Client: The target is an HTH luxR-type domain-containing protein from Caedibacter sp. 37-49. Its site mixes oily helical side chains with charged groups and a polar loop. How does a minibinder cover the oily parts without stranding polar groups away from water?

The target sequence is: MAINYNFHLTKREFECLSWLSEGMTAKEIAIKMNISHRTVEQYVKSIKEKTNFYRRSQLVTFFKKEEESINSLHNINDVRL

The starting binder is: SDLAAEVIERFKGMSRRELAAAADEMDSAFEREMAAASSPEERQKISYEAFIVYRIIFRLERALERQQQ

Computed backbone of the complex, before any changes:
């Protein structure tokens, strides 16, 4: 399953989704990004509306699948300083 | 070579502050491109490019954070 490329996630929404895919809770994400828990919930809502995935497990599966595809094509997992 | 390699080369070696500023510039540029896009295909390309850029920036930021602790 591929990302629906007719939507655009902002940088902050992308960060939020990245942490979700790593298994963080909304509270942990709020601390990590130095924002309120409410703001995290707003990002998650926006992401769900843009992607048309309404369950967290669907979002995580979607993101991980796309990440694997991009990483295999572009070797992003080996990014170093 | 490919987009990912270009992005890595461009941002590799930046400080955390420089990288944050570059990420903000890229976010604004993608928003402008998306607003100007005239077809679903153009929007899809912009979204794909943004995903690659933000993924690399995310990875670089995490690597810098680990080194600065």
């Amino acid at each position: 399953m591929a990302i629906n490329y007719n939507f655009h996630l902002t940088k902050r929404e992308f960060e939020c989704l990245s942490w979700l895919s790593e298994g963080m809770t909304a509270k942990e994400i709020a601390i990590k990004m130095n924002i309120s828990h409410r703001t995290v919930e707003q990002y998650v809502k926006s992401i769900k509306e843009k992607t048309n995935f309404y369950r967290r497990s669907q979002l995580v599966t979607f993101f991980k699948k796309e990440e694997e595809s991009i990483n295999s094509l572009h070797n992003i997992n080996d990014v170093r300083l | 070579s490919d987009l990912a390699a270009e992005v890595i080369e461009r941002f590799k070696g930046m400080s955390r502050r420089e990288l944050a500023a570059a990420a903000d510039e890229m976010d604004s540029a993608f928003e402008r491109e998306m607003a100007a896009a005239s077809s679903p295909e153009e929007r899809q390309k912009i979204s794909y490019e943004a995903f690659i850029v933000y993924r690399i920036i995310f990875r670089l930021e995490r690597a810098l954070e680990r080194q600065q602790q």

Consultant: We can follow that through substitutions in the binder, comparing each step with the template, the best design so far. All structures here are predicted, and the binding outcomes are computed from them, not measured.

Client: The first step is Gln44Met with Ala63Met, both in the binder's third helix. Gln44 rests against target Tyr5, and Ala63 against target Leu81.

Consultant: Predicted affinity is about the same, so the template stays. The methionines keep those partners and add target Asn6 and Val79, respectively, but the extra contact brings no evident benefit.

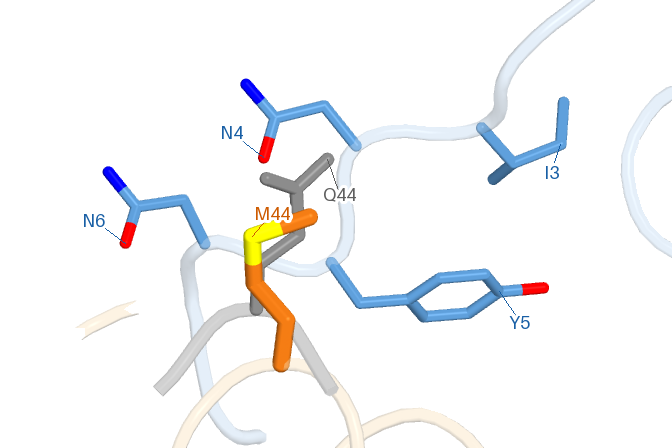
Gln44Met beside target Ile3, Asn4, Tyr5 and Asn6, with the old side chain gray, the new one orange and target residues blue. These views use one predicted model apiece and draw its polar contacts as dashes; a bond that most other predictions lack is treated as absent in the text.

Client: What about Tyr48Glu with Ile52Asn, in the same helix? Tyr48 touches target Tyr5 and hydrogen-bonds to His74, while Ile52 lies against target Ile70 and His74.

Consultant: The modelled interaction gets weaker, and the pair is dropped. Glu48 only grazes target Ile70, and Asn52 keeps Ile70 but loses His74. These polar groups probably cover the surface less well, though their effects cannot be separated.

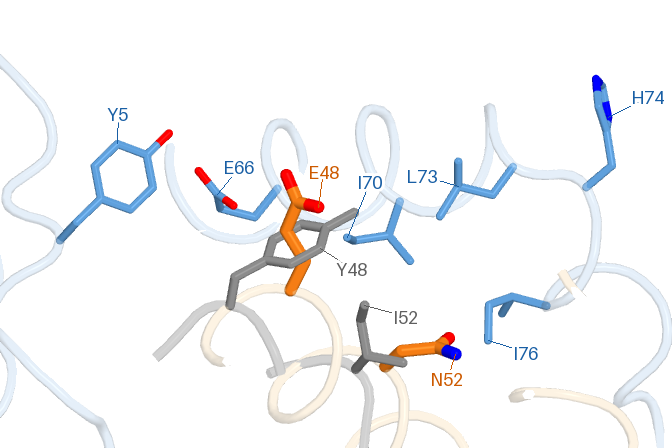
Tyr48Glu and Ile52Asn with target Tyr5, Ile70 and His74.

Client: And Tyr48Pro with Phe51Tyr? Tyr48 has those same partners, and Phe51 sits among target Phe14, Phe63, Glu66 and Ile70.

Consultant: Predicted affinity is far lower. No reliable bound arrangement emerges, so there are no new contacts to interpret. Proline may disrupt the helix, or the added hydroxyl may be costly to bury.

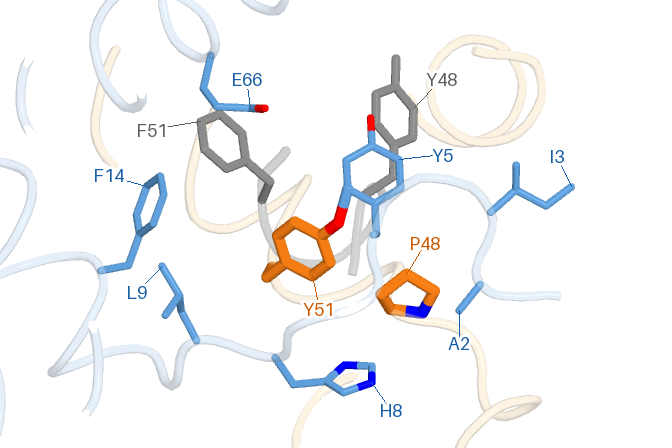
Tyr48Pro and Phe51Tyr with target Tyr5, Leu9, Phe14 and Glu66.

Client: Arg62Leu replaces a residue late in the third helix that leans on target Trp19.

Consultant: The modelled interaction is essentially unchanged, and arginine stays. Leu62 also meets target Trp19, suggesting that either side chain supplies enough hydrocarbon for that ring.

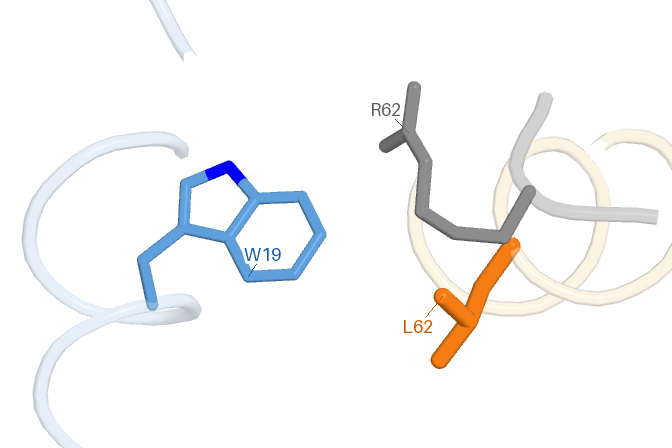
Arg62Leu beside target Trp19.

Client: How does Ser47Gln fare? This third-helix serine hydrogen-bonds to the backbone of Phe7 in the target's loop.

Consultant: It gives lower predicted affinity. Gln47 touches target Tyr5 and bonds to His8 and the Leu9 backbone, but the Phe7 bond disappears, and binder Arg59 and Leu60 lose target Val79. The longer side chain may disturb how the helix sits.

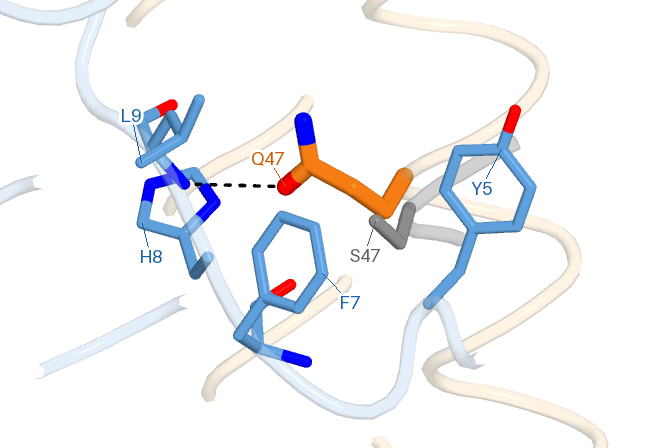
Ser47Gln with target Tyr5, Phe7, His8 and Leu9.

Client: Next is Arg55Ser, midway along that helix. The arginine lies against target Phe14 and forms a salt bridge with Glu67.

Consultant: The modelled interaction gets much stronger, and this becomes the template. Ser55 only brushes those two residues, while binder Arg59 gains a hydrogen bond to target Asn71. Removing bulk plausibly lets the helix settle better, outweighing the lost salt bridge.

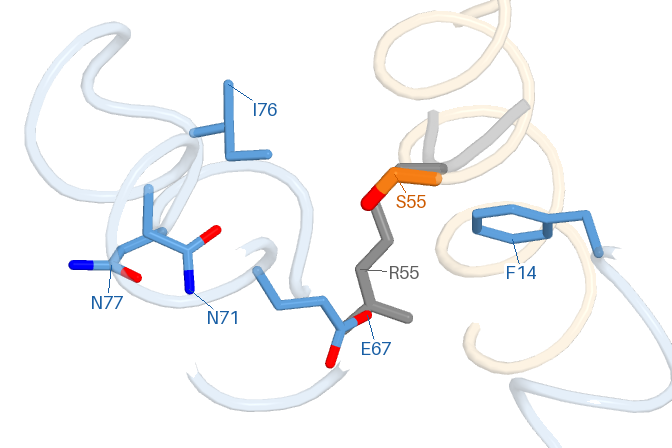
Arg55Ser with target Phe14, Glu67 and Asn71.

Client: Ile8Arg is in the first helix. In this template, the isoleucine contacts target Ile76 and Val79.

Consultant: Predicted affinity is higher, so Arg8 is carried forward. It has only glancing contact with target Ile70, Asn71 and His74. Binder Arg59 now rests against target Asn71, while binder Asp2, Ala4 and Tyr48 lose interactions with target His74. These contacts do not clearly explain the gain.

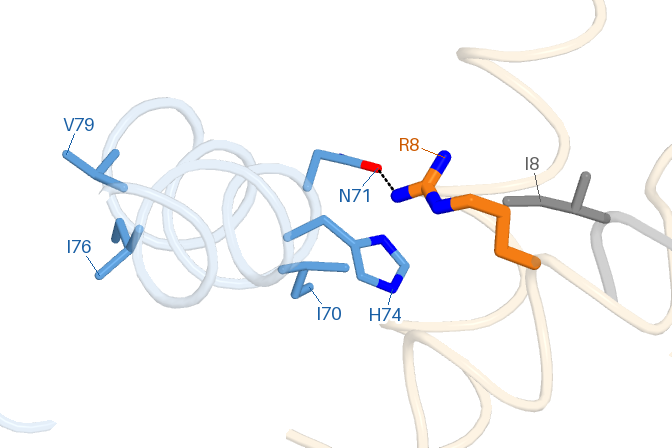
Ile8Arg with target Ile70, Asn71, His74, Ile76 and Val79.

Client: What does Ala20Gln do? That second-helix alanine has no consistent partner on the target.

Consultant: Predicted affinity hardly moves, and the template stands. Glutamine finds no lasting partner either, as expected outside the interface.

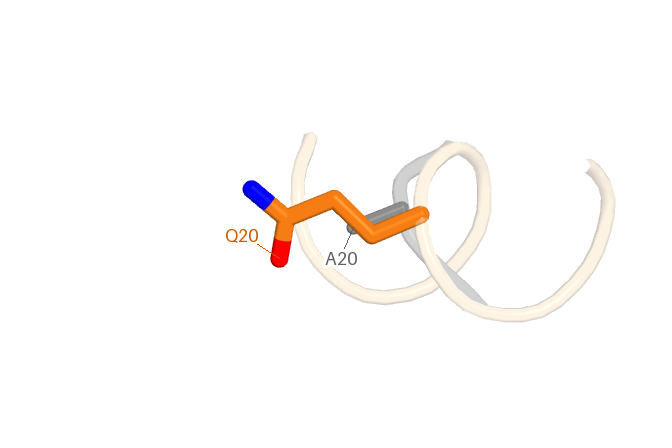
Ala20Gln, with no target residue near enough to draw.

Client: Then comes Gln44Asp. Gln44 now touches target Tyr5 and Asn6, with a hydrogen bond to the latter.

Consultant: This weakens the modelled interaction. Asp44 retains only target Tyr5. Since methionine is tolerated here in the starting design, shorter reach or added charge is a likelier cause than the missing hydrogen bond alone.

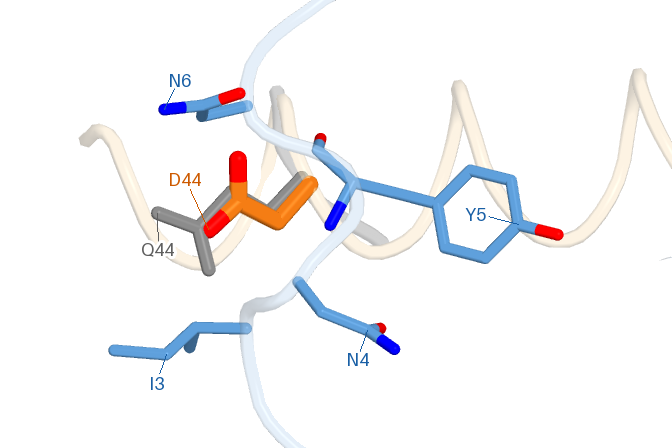
Gln44Asp with target Asn4, Tyr5 and Asn6.

Client: And Tyr54Glu? This third-helix ring lies against target Lys11 and Phe14.

Consultant: The modelled interaction gets far weaker, and the binder cannot be placed with confidence. Although glutamate might seem a partner for lysine, the position probably needs a ring to cover target Phe14 and the hydrocarbon stem of Lys11.

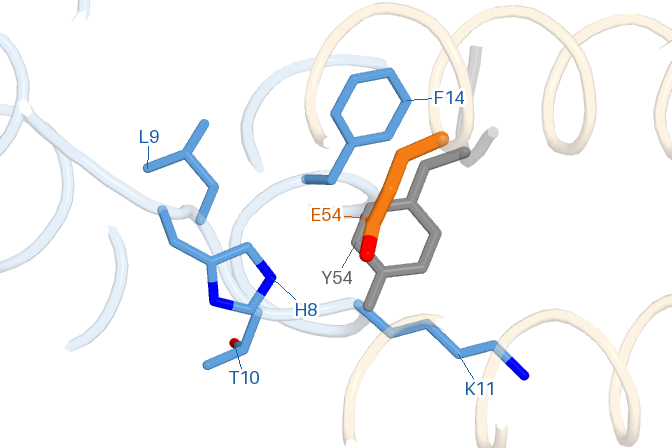
Tyr54Glu with target Thr10, Lys11 and Phe14.

Client: Ile52Leu swaps one isomer for another where the binder touches target Ile70.

Consultant: Predicted affinity is much lower. Leu52 reaches target Ile70 and His74, but the binder shifts. It gains other contacts with His74 while losing the bond from Ser47 to target His8, and the contacts of Phe51 with target Phe62 and Ser55 with target Phe14. Leucine's different branching apparently fits poorly.

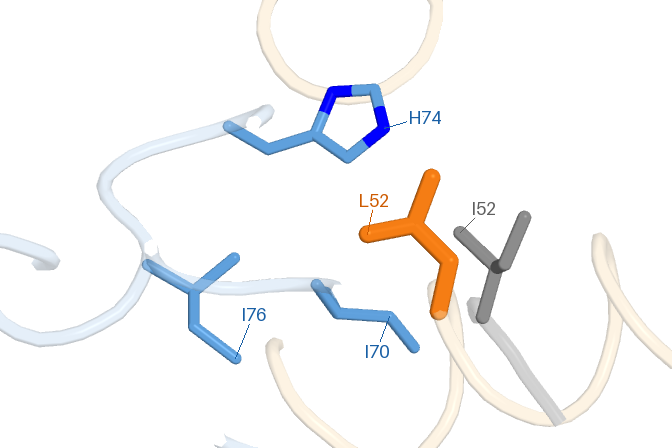
Ile52Leu with target Ile70, His74 and Ile76.

Client: What about Ala4Val, where the first helix just skims target Ile70?

Consultant: There is no appreciable change in predicted affinity, so alanine remains. Val4 meets target Ile70 more fully, but that contact seems to add little.

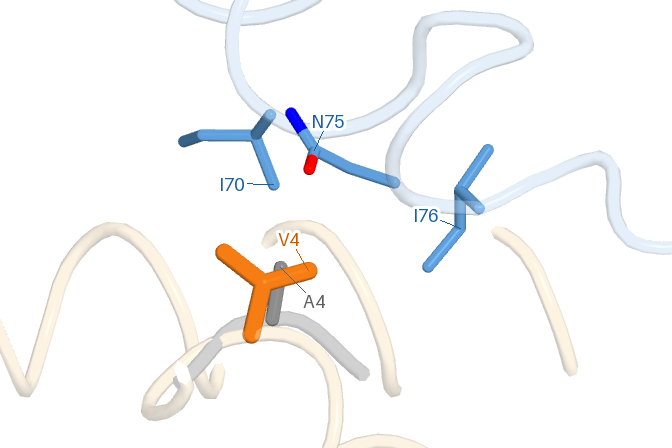
Ala4Val with target Ile70, Asn75 and Ile76.

Client: Next is Ser55Asn. In the current template, Ser55 contacts target Phe14 and Ile70 and hydrogen-bonds to Asn71.

Consultant: The modelled interaction gets weaker. Asn55 keeps only target Ile70. It is still polar, but may be too large to bond from the same space.

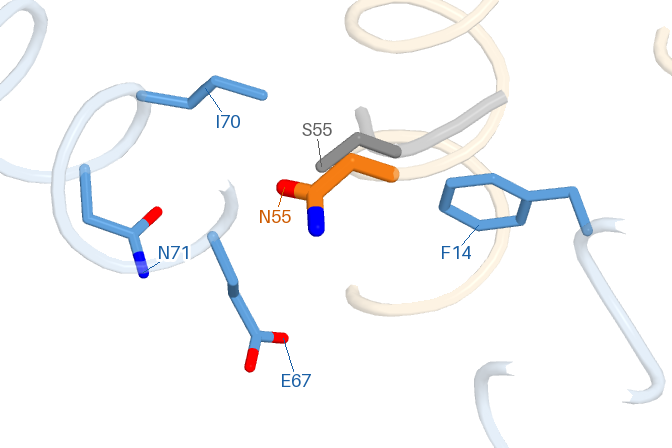
Ser55Asn with target Phe14, Glu67, Ile70 and Asn71.

Client: How about Ser47Tyr? The serine now bonds to target His8 as well as the Phe7 backbone.

Consultant: Predicted affinity comes out far lower. Tyr47 touches target Tyr5 and Phe7 and bonds to Glu66, but the binder moves. The serine's bonds vanish, as does the salt bridge from binder Asp24 to target Lys11. The ring probably cannot fit beside the loop without displacing the binder.

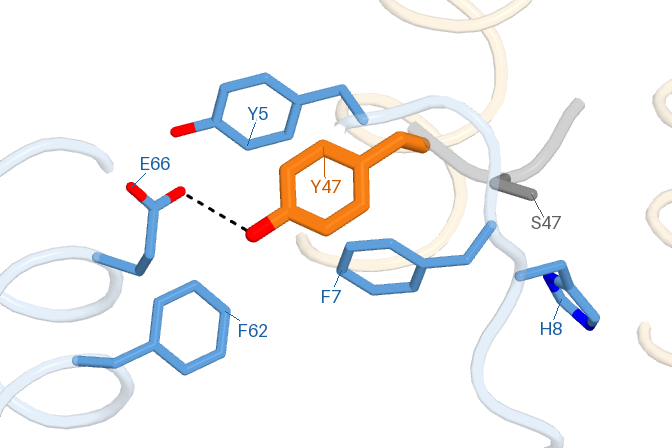
Ser47Tyr with target Tyr5, Phe7, His8 and Glu66.

Client: Ser55Thr keeps the hydroxyl and adds a methyl where serine meets target Phe14, Ile70 and Asn71.

Consultant: Predicted affinity is lower. Thr55 holds on to target Ile70 but loses Phe14 and the Asn71 bond. Together with arginine and asparagine, this suggests a tight size limit.

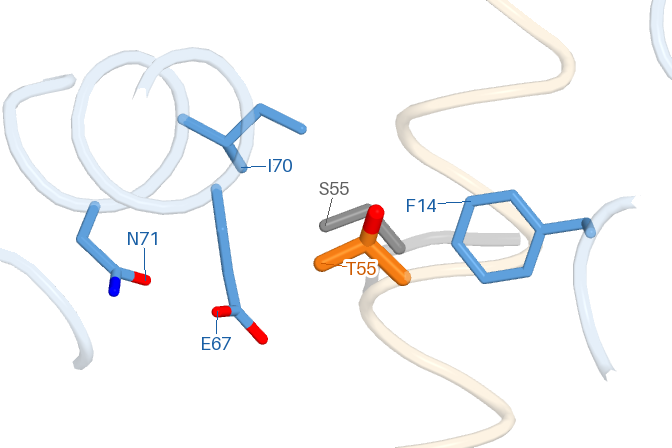
Ser55Thr with target Phe14, Glu67, Ile70 and Asn71.

Client: What happens with Ile52Val and Tyr54Phe together? Ile52 touches target Ile70, and Tyr54 touches target Lys11 and Phe14.

Consultant: The modelled interaction gets stronger, and both enter the template. Those contacts persist, Phe54 adds target Thr10, and binder Phe51 gains target Leu9. Trimming the side chains while preserving the branching and the ring may allow a closer fit, but neither substitution can be credited alone.

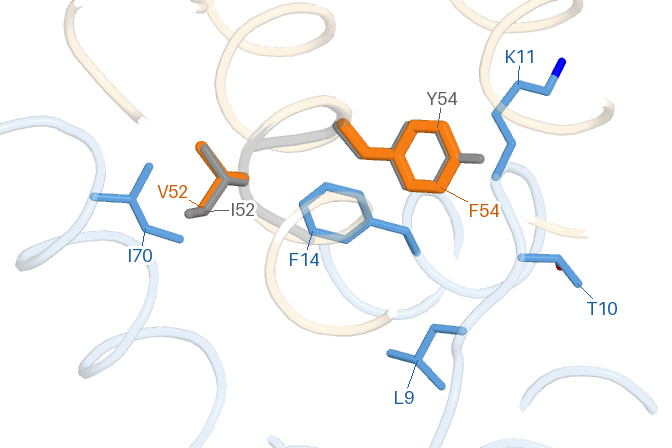
Ile52Val and Tyr54Phe with target Leu9, Thr10, Lys11, Phe14 and Ile70.

Client: And Arg59Lys? This third-helix arginine forms a salt bridge with target Glu67 and rests against Asn71.

Consultant: The modelled interaction stays about level, so Arg59 is retained. Lys59 makes only faint contact with both partners, suggesting that a firm salt bridge is not essential here.

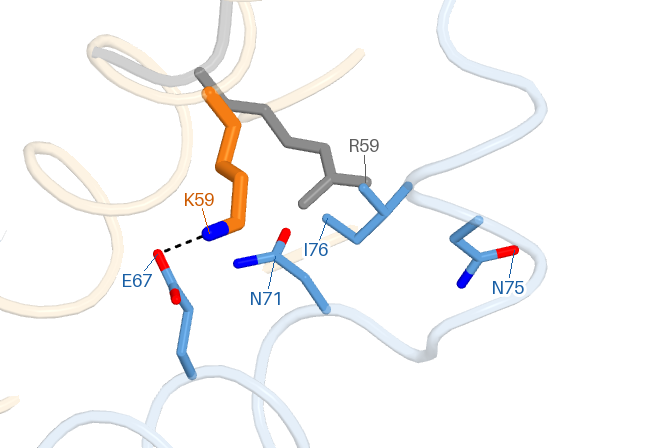
Arg59Lys with target Glu67 and Asn71.

Client: What about Ser47Arg? Ser47 touches target Tyr5 and His8, bonding to His8 and the Phe7 backbone.

Consultant: The result is a much lower predicted affinity. Arg47 spreads along target Tyr5 through His8 and bonds to the Tyr5 and Phe7 backbones, but the His8 bond goes, and binder Phe51 loses target Leu9. As with glutamine and tyrosine, bulk probably spoils the neighboring fit.

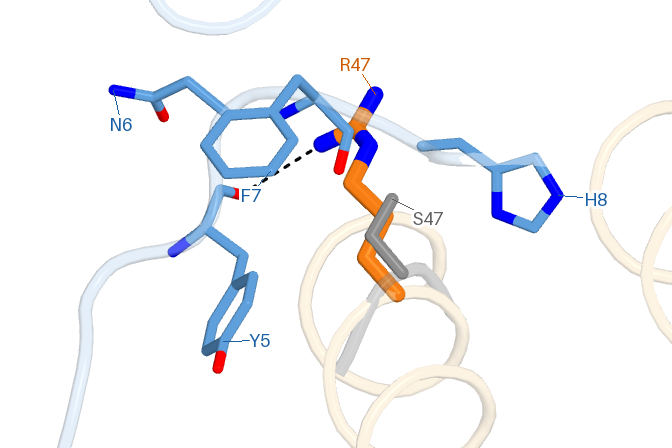
Ser47Arg with target Tyr5, Asn6, Phe7 and His8.

Client: Which design is best overall?

Consultant: The one carrying Ile8Arg, Ile52Val, Tyr54Phe and Arg55Ser. Its predicted affinity is far higher than the starting binder's, and its interface is modelled with confidence.

Its sequence is: SDLAAEVRERFKGMSRRELAAAADEMDSAFEREMAAASSPEERQKISYEAFVVFSIIFRLERALERQQQ

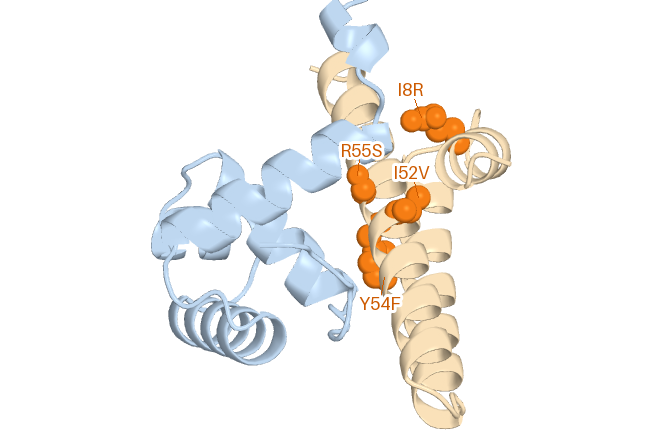
The final complex, with the target pale blue, the binder pale orange and side chains that differ from the start as orange spheres.

Client: So what does this target want from a binder?

Consultant: The predictions favor a third helix that combines hydrophobic rings with small polar residues. Binder Phe51 sits among target Tyr5, Leu9, Phe14, Phe62, Phe63 and Ile70, while binder Phe54 and Phe58 cover target Lys11 and Phe14. Serine is the best residue tried at binder position 47, bonding to the target's loop, and at 55, bonding to target Glu67 and Asn71. Position 52 suits a beta-branched hydrophobic residue, valine or isoleucine, against target Ile70.

Around that core, binder Asp24 pairs with target Lys11, and arginine is preferred to isoleucine at binder position 8. Binder positions 4, 20, 59 and 62 tolerate the alternatives tried.

The predictions argue against larger side chains at 47 or 55, leucine at 52, acidic residues at 44 or 54, and both paired substitutions that remove Tyr48. They favor preserving the close fit of the central helix over adding contacts at its expense.